# A nanobody against a carboxypeptidase regulatory-like domain

The surface covered by this nanobody was a set of strands and an adjoining loop, where exposed hydrophobic side chains lay among charged and polar ones. It belonged to a carboxypeptidase regulatory-like domain-containing protein from Bacteroidota. All structures and binding effects described here were computed, and none was measured.

Target sequence: MRKMRTLTIILTLATLATFTSCDCVQNVTGTVIDEQTEQPIQNAHVQKENKENDQADTDDKGNFEIMSISGGIFGCPPMTIIVSKEGYESKTLEIDNAQHETIKLQKIE

Starting nanobody: QVQLVESGGGLVQVGGSLRLSCVVSGSFGSVTVMGWYRQAPGKRREMVADILSTGYTNYAGSVKGRFTISRDNAKKTSYLQMNNVKPEDTGVYYCRLDSTDDYWGQGTQVTVSS

Predicted starting complex, target first:
């Protein structure tokens, strides 16, 4: 007489923490380039939408990094940034946290 | 009520060093970014350096290798060590605390002279 135990114990933990909102760090990086030449754009201004003091200017390789404190349930939400440079059309985009994005700006005329 | 007080500004010669301090009082969350920003006359305020409560740092490209940000969480203090200063480093330096709200100091003047 053999018992096969199909032990499917799905222990559903109580989700008592589902309403806990924790502050988290948004940390996004990127590279800003000219769309046509693909050359890096230095001193492009990057800021978080609706939190303008969370900002950076791109370096000589077109790179930037922004850190911001945000609230989130189950991790950090994406950051919406505004990228601008004189002579280029501004661009607004959403970047997932801890992601690196290549951002192409179109020259005006 | 959270308050930030900068100190250590002043006159420094080109190539010299200066250390800024920012002491934070009041109650705030444990996950924070402390930062230093600067504003020269006629220019927008720009980020110089940021440091997380964990010690992770980020610097503006113009100061990398010359400036160092640090923090002492027990003292609620951030420091900006400015080495090899240049004329373009002249401006009012503000400390910032990003907690859930933004908090700013009154600013301290740094003047780099030749």
């Amino acid at each position: 007489m053999r018992k096969m135990r199909t032990l499917t114990i799905i222990l559903t933990l109580a989700t008592l923490a589902t309403f806990t909102s924790c502050d988290c760090v948004q940390n996004v990086t990127g590279t800003v380039i000219d769309e046509q030449t693909e050359q890096p754009i230095q001193n492009a201004h990057v800021q978080k939408e609706n939190k303008e003091n969370d900002q950076a200017d791109t370096d000589d390789k077109g790179n930037f990094e922004i850190m911001s404190i945000s609230g989130g349930i189950f991790g950090c939400p994406p950051m919406t940034i505004i990228v601008s440079k004189e002579g280029y059309e501004s661009k607004t985009l959403e970047i997932d946290n801890a992601q690196h994005e290549t951002i192409k700006l179109q020259k005006i005329e | 009520q959270v308050q930030l007080v900068e100190s250590g500004g002043g006159l420094v010669q080109v190539g010299g060093s200066l250390r800024l301090s920012c002491v934070v009082s009041g109650s705030f969350g444990s996950v924070t970014v402390m930062g230093w920003y600067r504003q020269a006359p006629g220019k927008r305020r720009e980020m110089v350096a940021d440091i997380l409560s964990t010690g992770y740092t980020n610097y503006a490209g113009s100061v990398k290798g010359r400036f160092t940000i640090s923090r002492d969480n027990a003292k609620k203090t951030s420091y900006l060590q400015m080495n090899n200063v240049k004329p373009e480093d002249t401006g009012v330096y503000y400390c910032r605390l990003d907690s859930t709200d933004d908090y700013w100091g009154q600013g301290t003047q740094v003047t780099v002279s030749s």

Residues are numbered sequentially along each chain, without an antibody numbering scheme. Every change was made in the binder, and each trial was compared with the parent, the best design up to that point.

At the start, the binder's CDR1 and CDR2 lay over target Val25, Glu65, Met67 and Ile69. CDR3 reached from target Asp23 to the loop carrying Lys51, Asn53 and Asp54, while the framework met target His45 and Asn53.

## The strand face around Val25 and Met67

The first trial combined p.Leu52Phe, p.Asn58Arg and p.Arg96Tyr, which together probably impaired binding. Leu52 had rested on target Val25, and the larger phenylalanine also reached Met67, Ser68 and Ile69. Arg58 gave up asparagine's hydrogen bond to the target Glu65 backbone, bonding instead to the Asn53 and Met67 backbones and pairing with Asp54. Tyr96 only grazed target Asn53, without arginine's salt bridge to Asp54. The binder shifted, and its framework lost bonds to target Asn53 and His45, which may have outweighed the new packing.

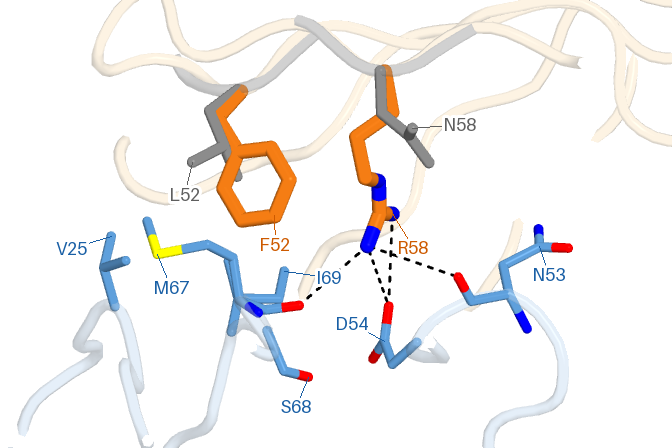
Changes p.Leu52Phe and p.Asn58Arg near target Val25, Asp54 and Met67, with old side chains (overlaid on the new pose) in gray, new ones in orange and target residues in blue. In every panel, a dashed line is a polar contact in that particular model; the text goes by what most predictions agree on, which may be fewer bonds.

The model suggested that p.Thr32Arg left affinity far lower than before. Thr32 in CDR1 had only brushed target Ile69, yet the variant could not be placed with confidence. A long, charged side chain may have been hard to accommodate beside that hydrophobic residue.

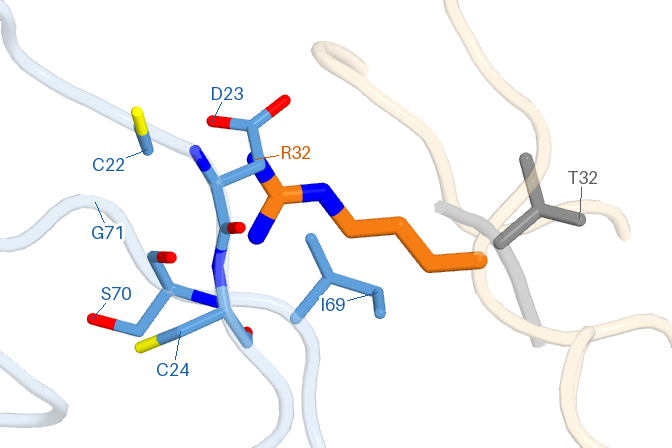
Change p.Thr32Arg, overlaid on the parent's pose, near target Asp23, Cys24 and Ile69.

The predicted effect of p.Asp50Ala, p.Asn58Asp and p.Arg96Leu was roughly neutral. Ala50 lay against target Val25, whereas aspartate had touched Met67. Asp58 left target Glu65 for Val25 and Met67, and Leu96 lost arginine's links to Asn53 and Asp54, barely reaching Ile69. In the shifted pose, binder Tyr37 bonded to target Asp54, and Glu46 escaped the like charge of target Asp57. Gains and losses perhaps balanced, and the parent was kept.

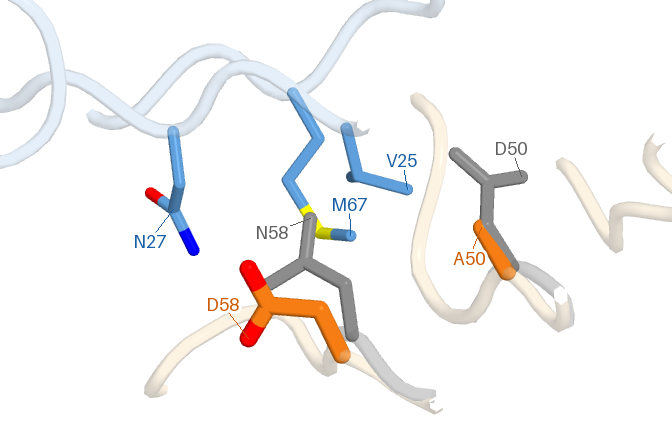
Changes p.Asn58Asp and p.Asp50Ala near target Val25, Asn27 and Met67, with the parent overlaid on the new pose.

## CDR3, from Asp23 to the Lys51 loop

The next trial evaluated p.Asp98Leu, p.Thr100Leu and p.Asp102Ser. This binder was predicted to bind far more weakly than the parent, and it had no reliable pose. Asp98 had formed a salt bridge with target Lys51 and a hydrogen bond to the Ile69 backbone, neither of which a leucine side chain can make. Thr100 had bonded to target Asp23, while Asp102 had scarcely met the loop. Losing the charge at 98 was a plausible cause, though it was not isolated.

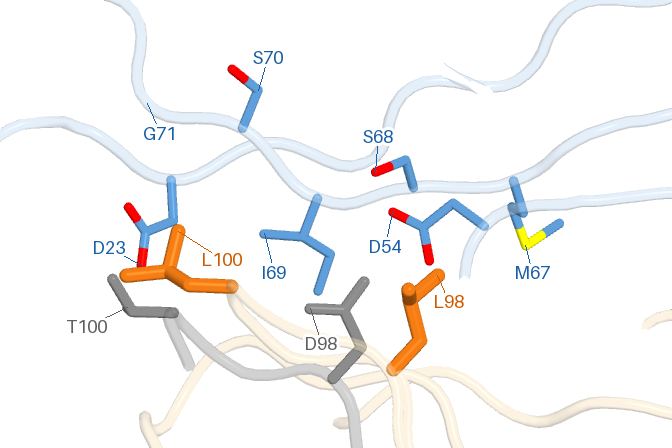
Changes p.Asp98Leu and p.Thr100Leu near target Asp23, Asp54 and Ile69.

With p.Thr100Leu alone, the modelled grip on the target was tighter than before. Threonine's hydrogen bond to target Asp23 gave way to leucine packing against Asp23, Ile69 and Ser70. An exposed hydrogen bond competes with water and often earns little, so covering the hydrophobic Ile69 was probably the better bargain. This variant became the parent, and it showed that Leu100 was not in itself the previous trial's problem.

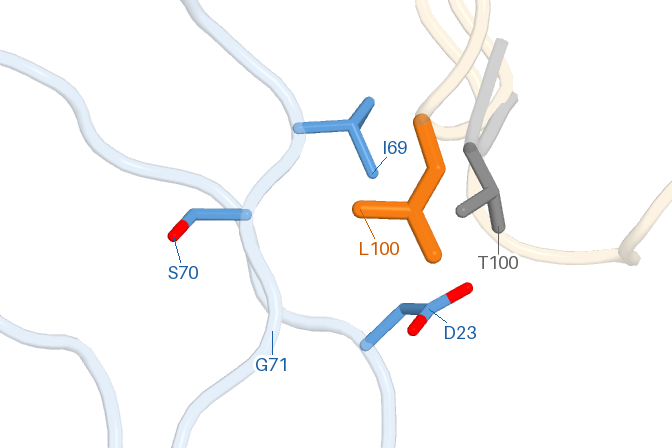
Change p.Thr100Leu near target Asp23, Ile69 and Ser70.

Together, p.Asp50Asn, p.Tyr56Phe and p.Arg96Gly probably impaired binding severely. No dependable pose emerged. Asp50 had packed on target Met67, and asparagine kept its shape but not its charge. Phenylalanine lacked the hydroxyl through which Tyr56 had bonded to target Glu65, and glycine removed the side chain that had linked position 96 to Asn53 and Asp54. Any of these losses could have contributed.

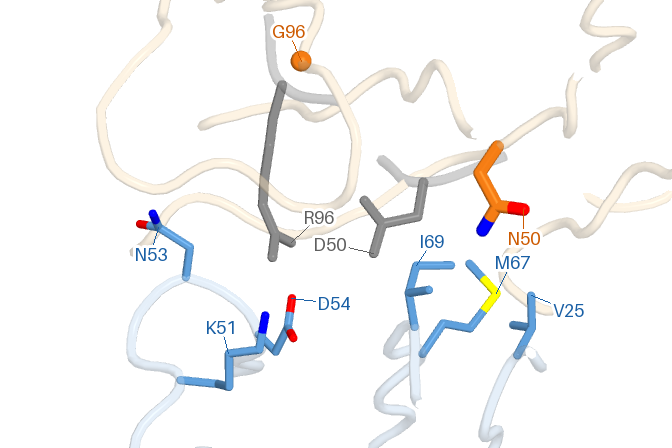
Changes p.Arg96Gly and p.Asp50Asn near target Asn53, Asp54 and Met67.

The model suggested that p.Val31Ile, p.Leu100Pro and p.Asp102Tyr left affinity much lower, with the binder's position uncertain. In the parent, Val31 had skimmed target Val25 and Ile69, and Asp102 had bonded to target Asn53 despite lying near the like charge of Asp54. Proline removed the leucine that covered target Ile69, and its ring restricts the backbone. It may have distorted CDR3, although the other changes could not be cleared.

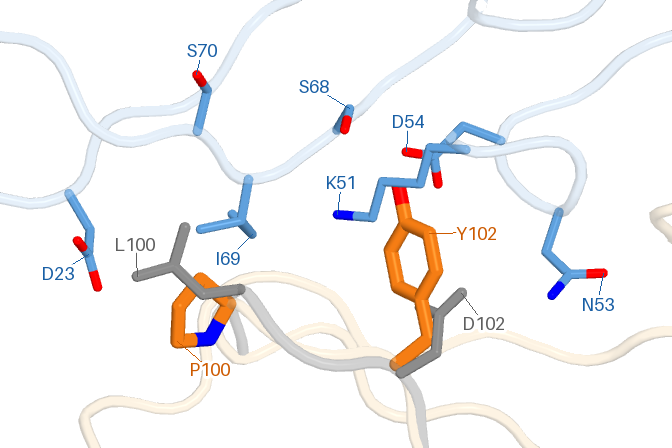
Changes p.Leu100Pro and p.Asp102Tyr, overlaid on the parent's pose, near target Asp23, Asn53, Asp54 and Ile69.

## Side chains around Met67 and Ser68

The computed effect of p.Asp50Leu was a reduction in binding. Leucine packed on target Met67 just as aspartate had, but binder Val33 lost its own contact with that methionine. A hydrophobic partner might seem natural for Met67, yet this one reached nothing new and may have disturbed its neighbor.

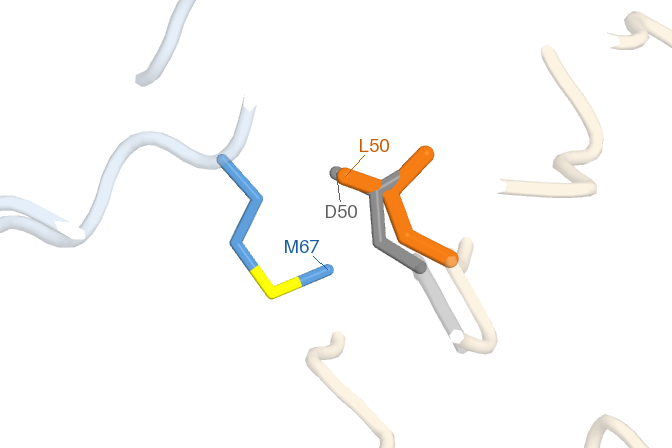
Change p.Asp50Leu beside target Met67.

Another trial evaluated p.Asp98Glu, giving a binder expected to bind about as strongly as the parent. Glutamate kept the salt bridge to target Lys51 and the bond to the Ile69 backbone, and remained near the like charge of Asp54. Its extra length added a hydrogen bond to target Ser68 and packing on Lys51 and Ser68. Binder Val33 again lost touch with target Met67, possibly offsetting those gains, and the change was not kept at this stage.

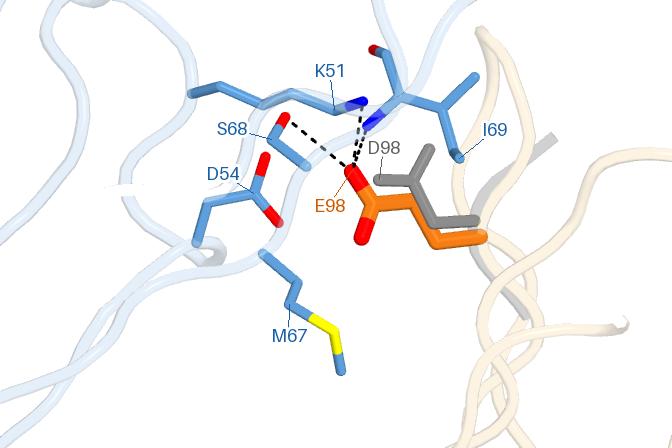
Change p.Asp98Glu near target Lys51, Asp54, Ser68 and Ile69.

The p.Leu52Ile variant's predicted grip was hardly tighter or looser than before. Isoleucine held on to target Val25 and added Met67, while binder Val31 came against target Cys24. Either aliphatic isomer seemed to suit this hydrophobic patch, and the parent retained leucine.

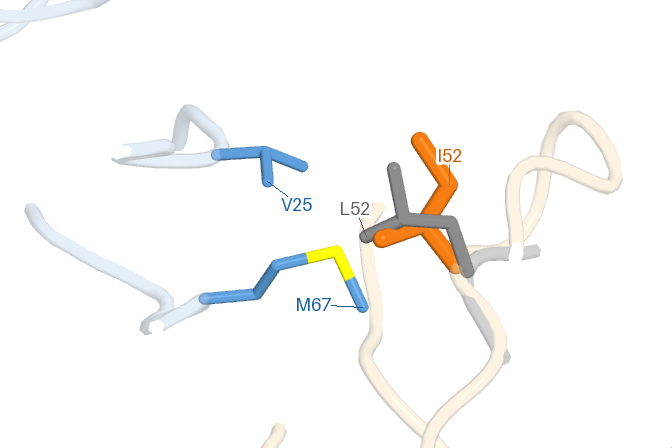
Change p.Leu52Ile beside target Val25 and Met67.

The combination of p.Asn58His, p.Asp98Leu and p.Leu100Asn probably weakened binding greatly, and it yielded no trustworthy pose. Histidine replaced the asparagine bonded to the target Glu65 backbone. Leucine again removed the charge facing target Lys51, and asparagine put a polar amide where Leu100 had covered target Ile69. Both CDR3 changes plausibly mismatched their surroundings, but their shares of the loss were unknown.

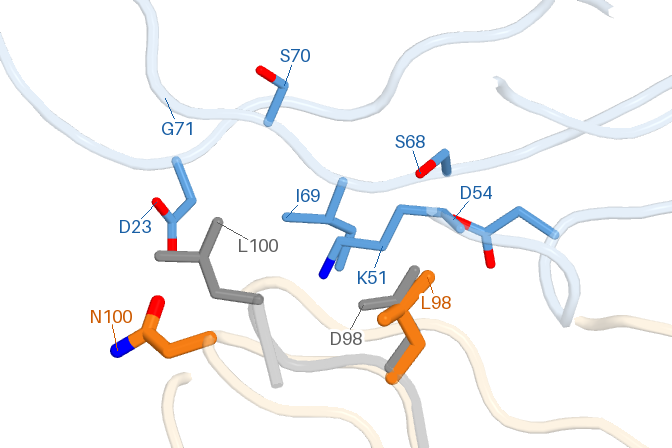
Changes p.Asp98Leu and p.Leu100Asn near target Asp23, Lys51 and Ile69.

The model suggested that p.Val33Ile left affinity about where it was. Valine had packed on target Met67 and Ile69, and isoleucine extended that contact to Ser68. The extra carbon apparently fitted without adding much, so the parent stood.

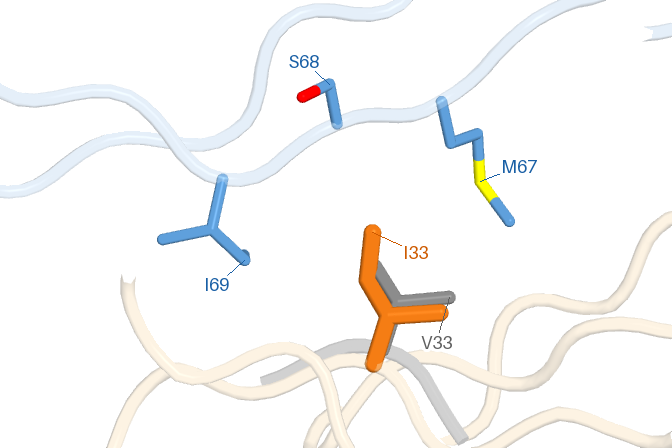
Change p.Val33Ile against target Met67, Ser68 and Ile69.

## The Lys51 loop and the rim of the site

The predicted effect of p.Gly29Ser, p.Val33Ile and p.Asp98Glu together was an improvement. Ser29 lightly touched target Asp23, where glycine had made no lasting contact. Ile33 again spanned target Met67, Ser68 and Ile69. Glu98 paired with target Lys51 and bonded to Ser68, though aspartate's bond to the Ile69 backbone was absent, and the backbone of binder Ser99 gained a bond to Lys51.

The changes at 33 and 98 had each been neutral alone, so the benefit came from Ser29 or from some combination. Possibly Ile33 preserved the Met67 packing that valine had lost alongside Glu98. All three changes passed into the new parent.

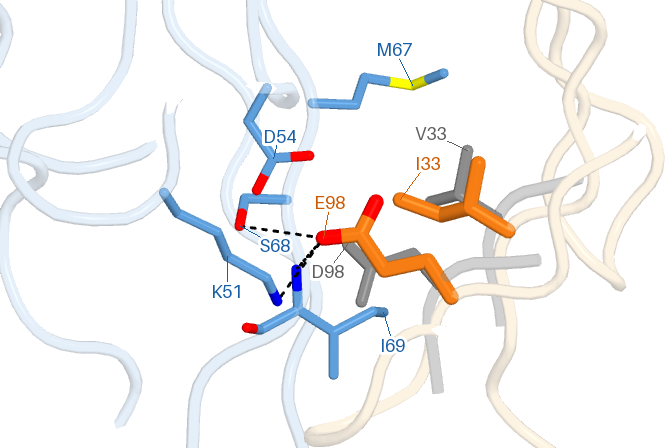
Changes p.Asp98Glu and p.Val33Ile near target Lys51, Met67, Ser68 and Ile69.

The following trial evaluated p.Arg96Lys, p.Glu98Trp and p.Ser99Trp. This binder was computed to bind far more weakly than the parent and could not be positioned reliably. Lysine kept the charge facing target Asp54 but lacked arginine's broad hydrogen-bonding group. The tryptophans removed the acid paired with target Lys51 and added bulk where the Ser99 backbone had bonded to it. Crowding and lost charge pairing were both reasonable explanations.

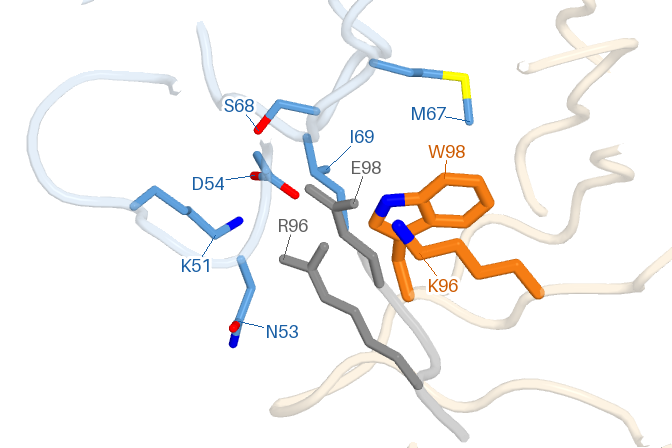
Changes p.Glu98Trp and p.Arg96Lys near target Lys51, Asn53 and Asp54.

With p.Thr32Asn, p.Thr57Ala and p.Ser99Thr, the modelled grip was tighter than before. Asn32 just reached target Ile69, which threonine had not steadily touched in this parent. Position 57 made no persistent target contact before or after, and Thr99 kept the backbone bond to target Lys51. Nearby, binder Val31 settled against target Asp23 and Cys24. These small differences did not clearly explain the gain or assign it to one change. All three were carried forward.

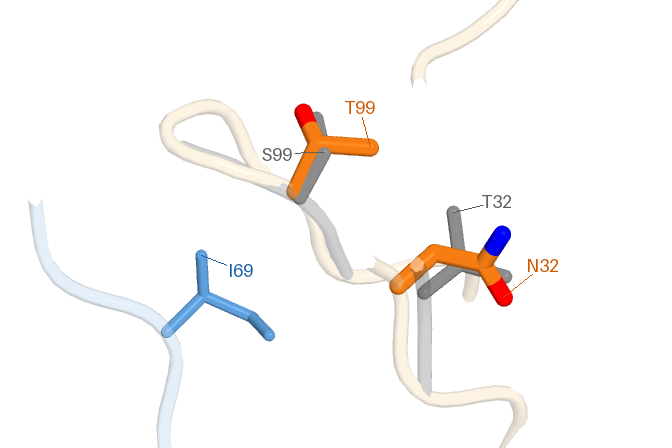
Changes p.Ser99Thr and p.Thr32Asn, shown with target Ile69.

Combining p.Leu52Ile, p.Tyr56Thr and p.Glu98Trp probably impaired binding greatly. Ile52 packed on target Val25 and Met67, as leucine had in this parent. The short Thr56 only skimmed target Asn27 and Met67, losing tyrosine's packing and its bond to Glu65, and binder Asn58 also lost its bond to the Glu65 backbone. Trp98 still touched target Ile69 but gave up the salt bridge to Lys51 and the bonds to Ser68 and Ile69. Since Ile52 had earlier been neutral, positions 56 and 98 were the likelier causes.

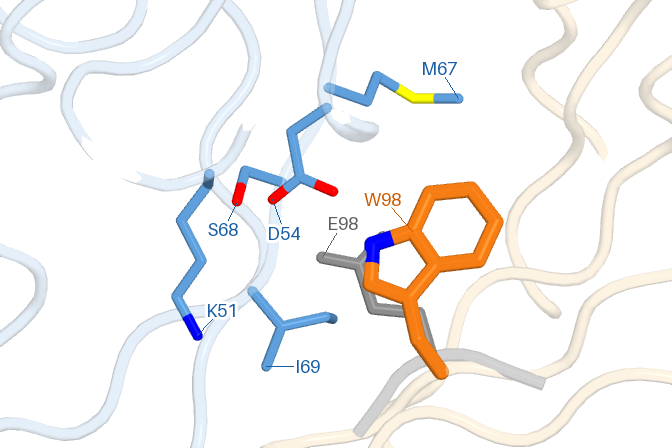
Change p.Glu98Trp near target Lys51, Ser68 and Ile69.

## The whole interface

The best design carried p.Gly29Ser, p.Thr32Asn, p.Val33Ile, p.Thr57Ala, p.Asp98Glu, p.Ser99Thr and p.Thr100Leu. It was predicted to bind far better than the starting nanobody, with a confidently modelled interface.

Final nanobody: QVQLVESGGGLVQVGGSLRLSCVVSGSFSSVNIMGWYRQAPGKRREMVADILSTGYANYAGSVKGRFTISRDNAKKTSYLQMNNVKPEDTGVYYCRLETLDDYWGQGTQVTVSS

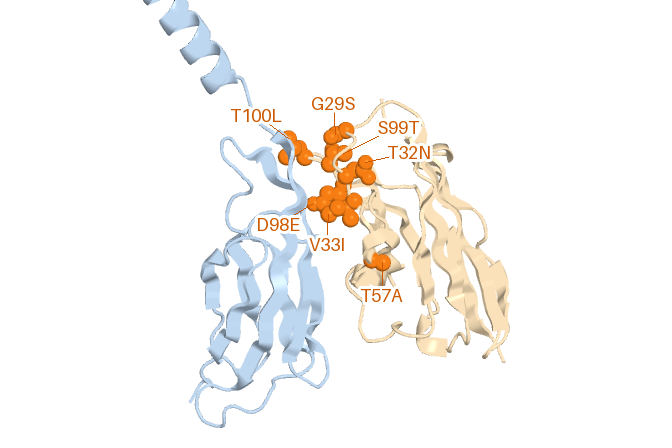
The final complex, with the target in pale blue, the binder in pale orange and side chains that differ from the start as orange spheres.

The predictions favored aliphatic side chains over the target's hydrophobic strand face: valine or isoleucine at binder position 33 on Met67 and Ile69, leucine or isoleucine at 52 on Val25, and leucine at 100 on Ile69. Leu100 was the only change that improved predicted binding on its own.

Around that patch, the predictions favored polar partners. These were an acid at binder position 98 for target Lys51, and Tyr56 and Asn58 for target Glu65. Arg96 served target Asn53 and Asp54, although one shifted pose did about as well without Arg96 or Asn58. Framework Tyr37 and Trp104 met target Asn53, and Arg44 met target His45 and Asp57, but these positions were never varied.

The clearest choices to avoid were arginine at binder position 32 and leucine at 50, each unfavorable alone. Leucine or tryptophan at 98, proline or asparagine at 100, and replacements for Tyr56 appeared only in combinations predicted to bind much more weakly, so they were suspect without being individually shown to be harmful.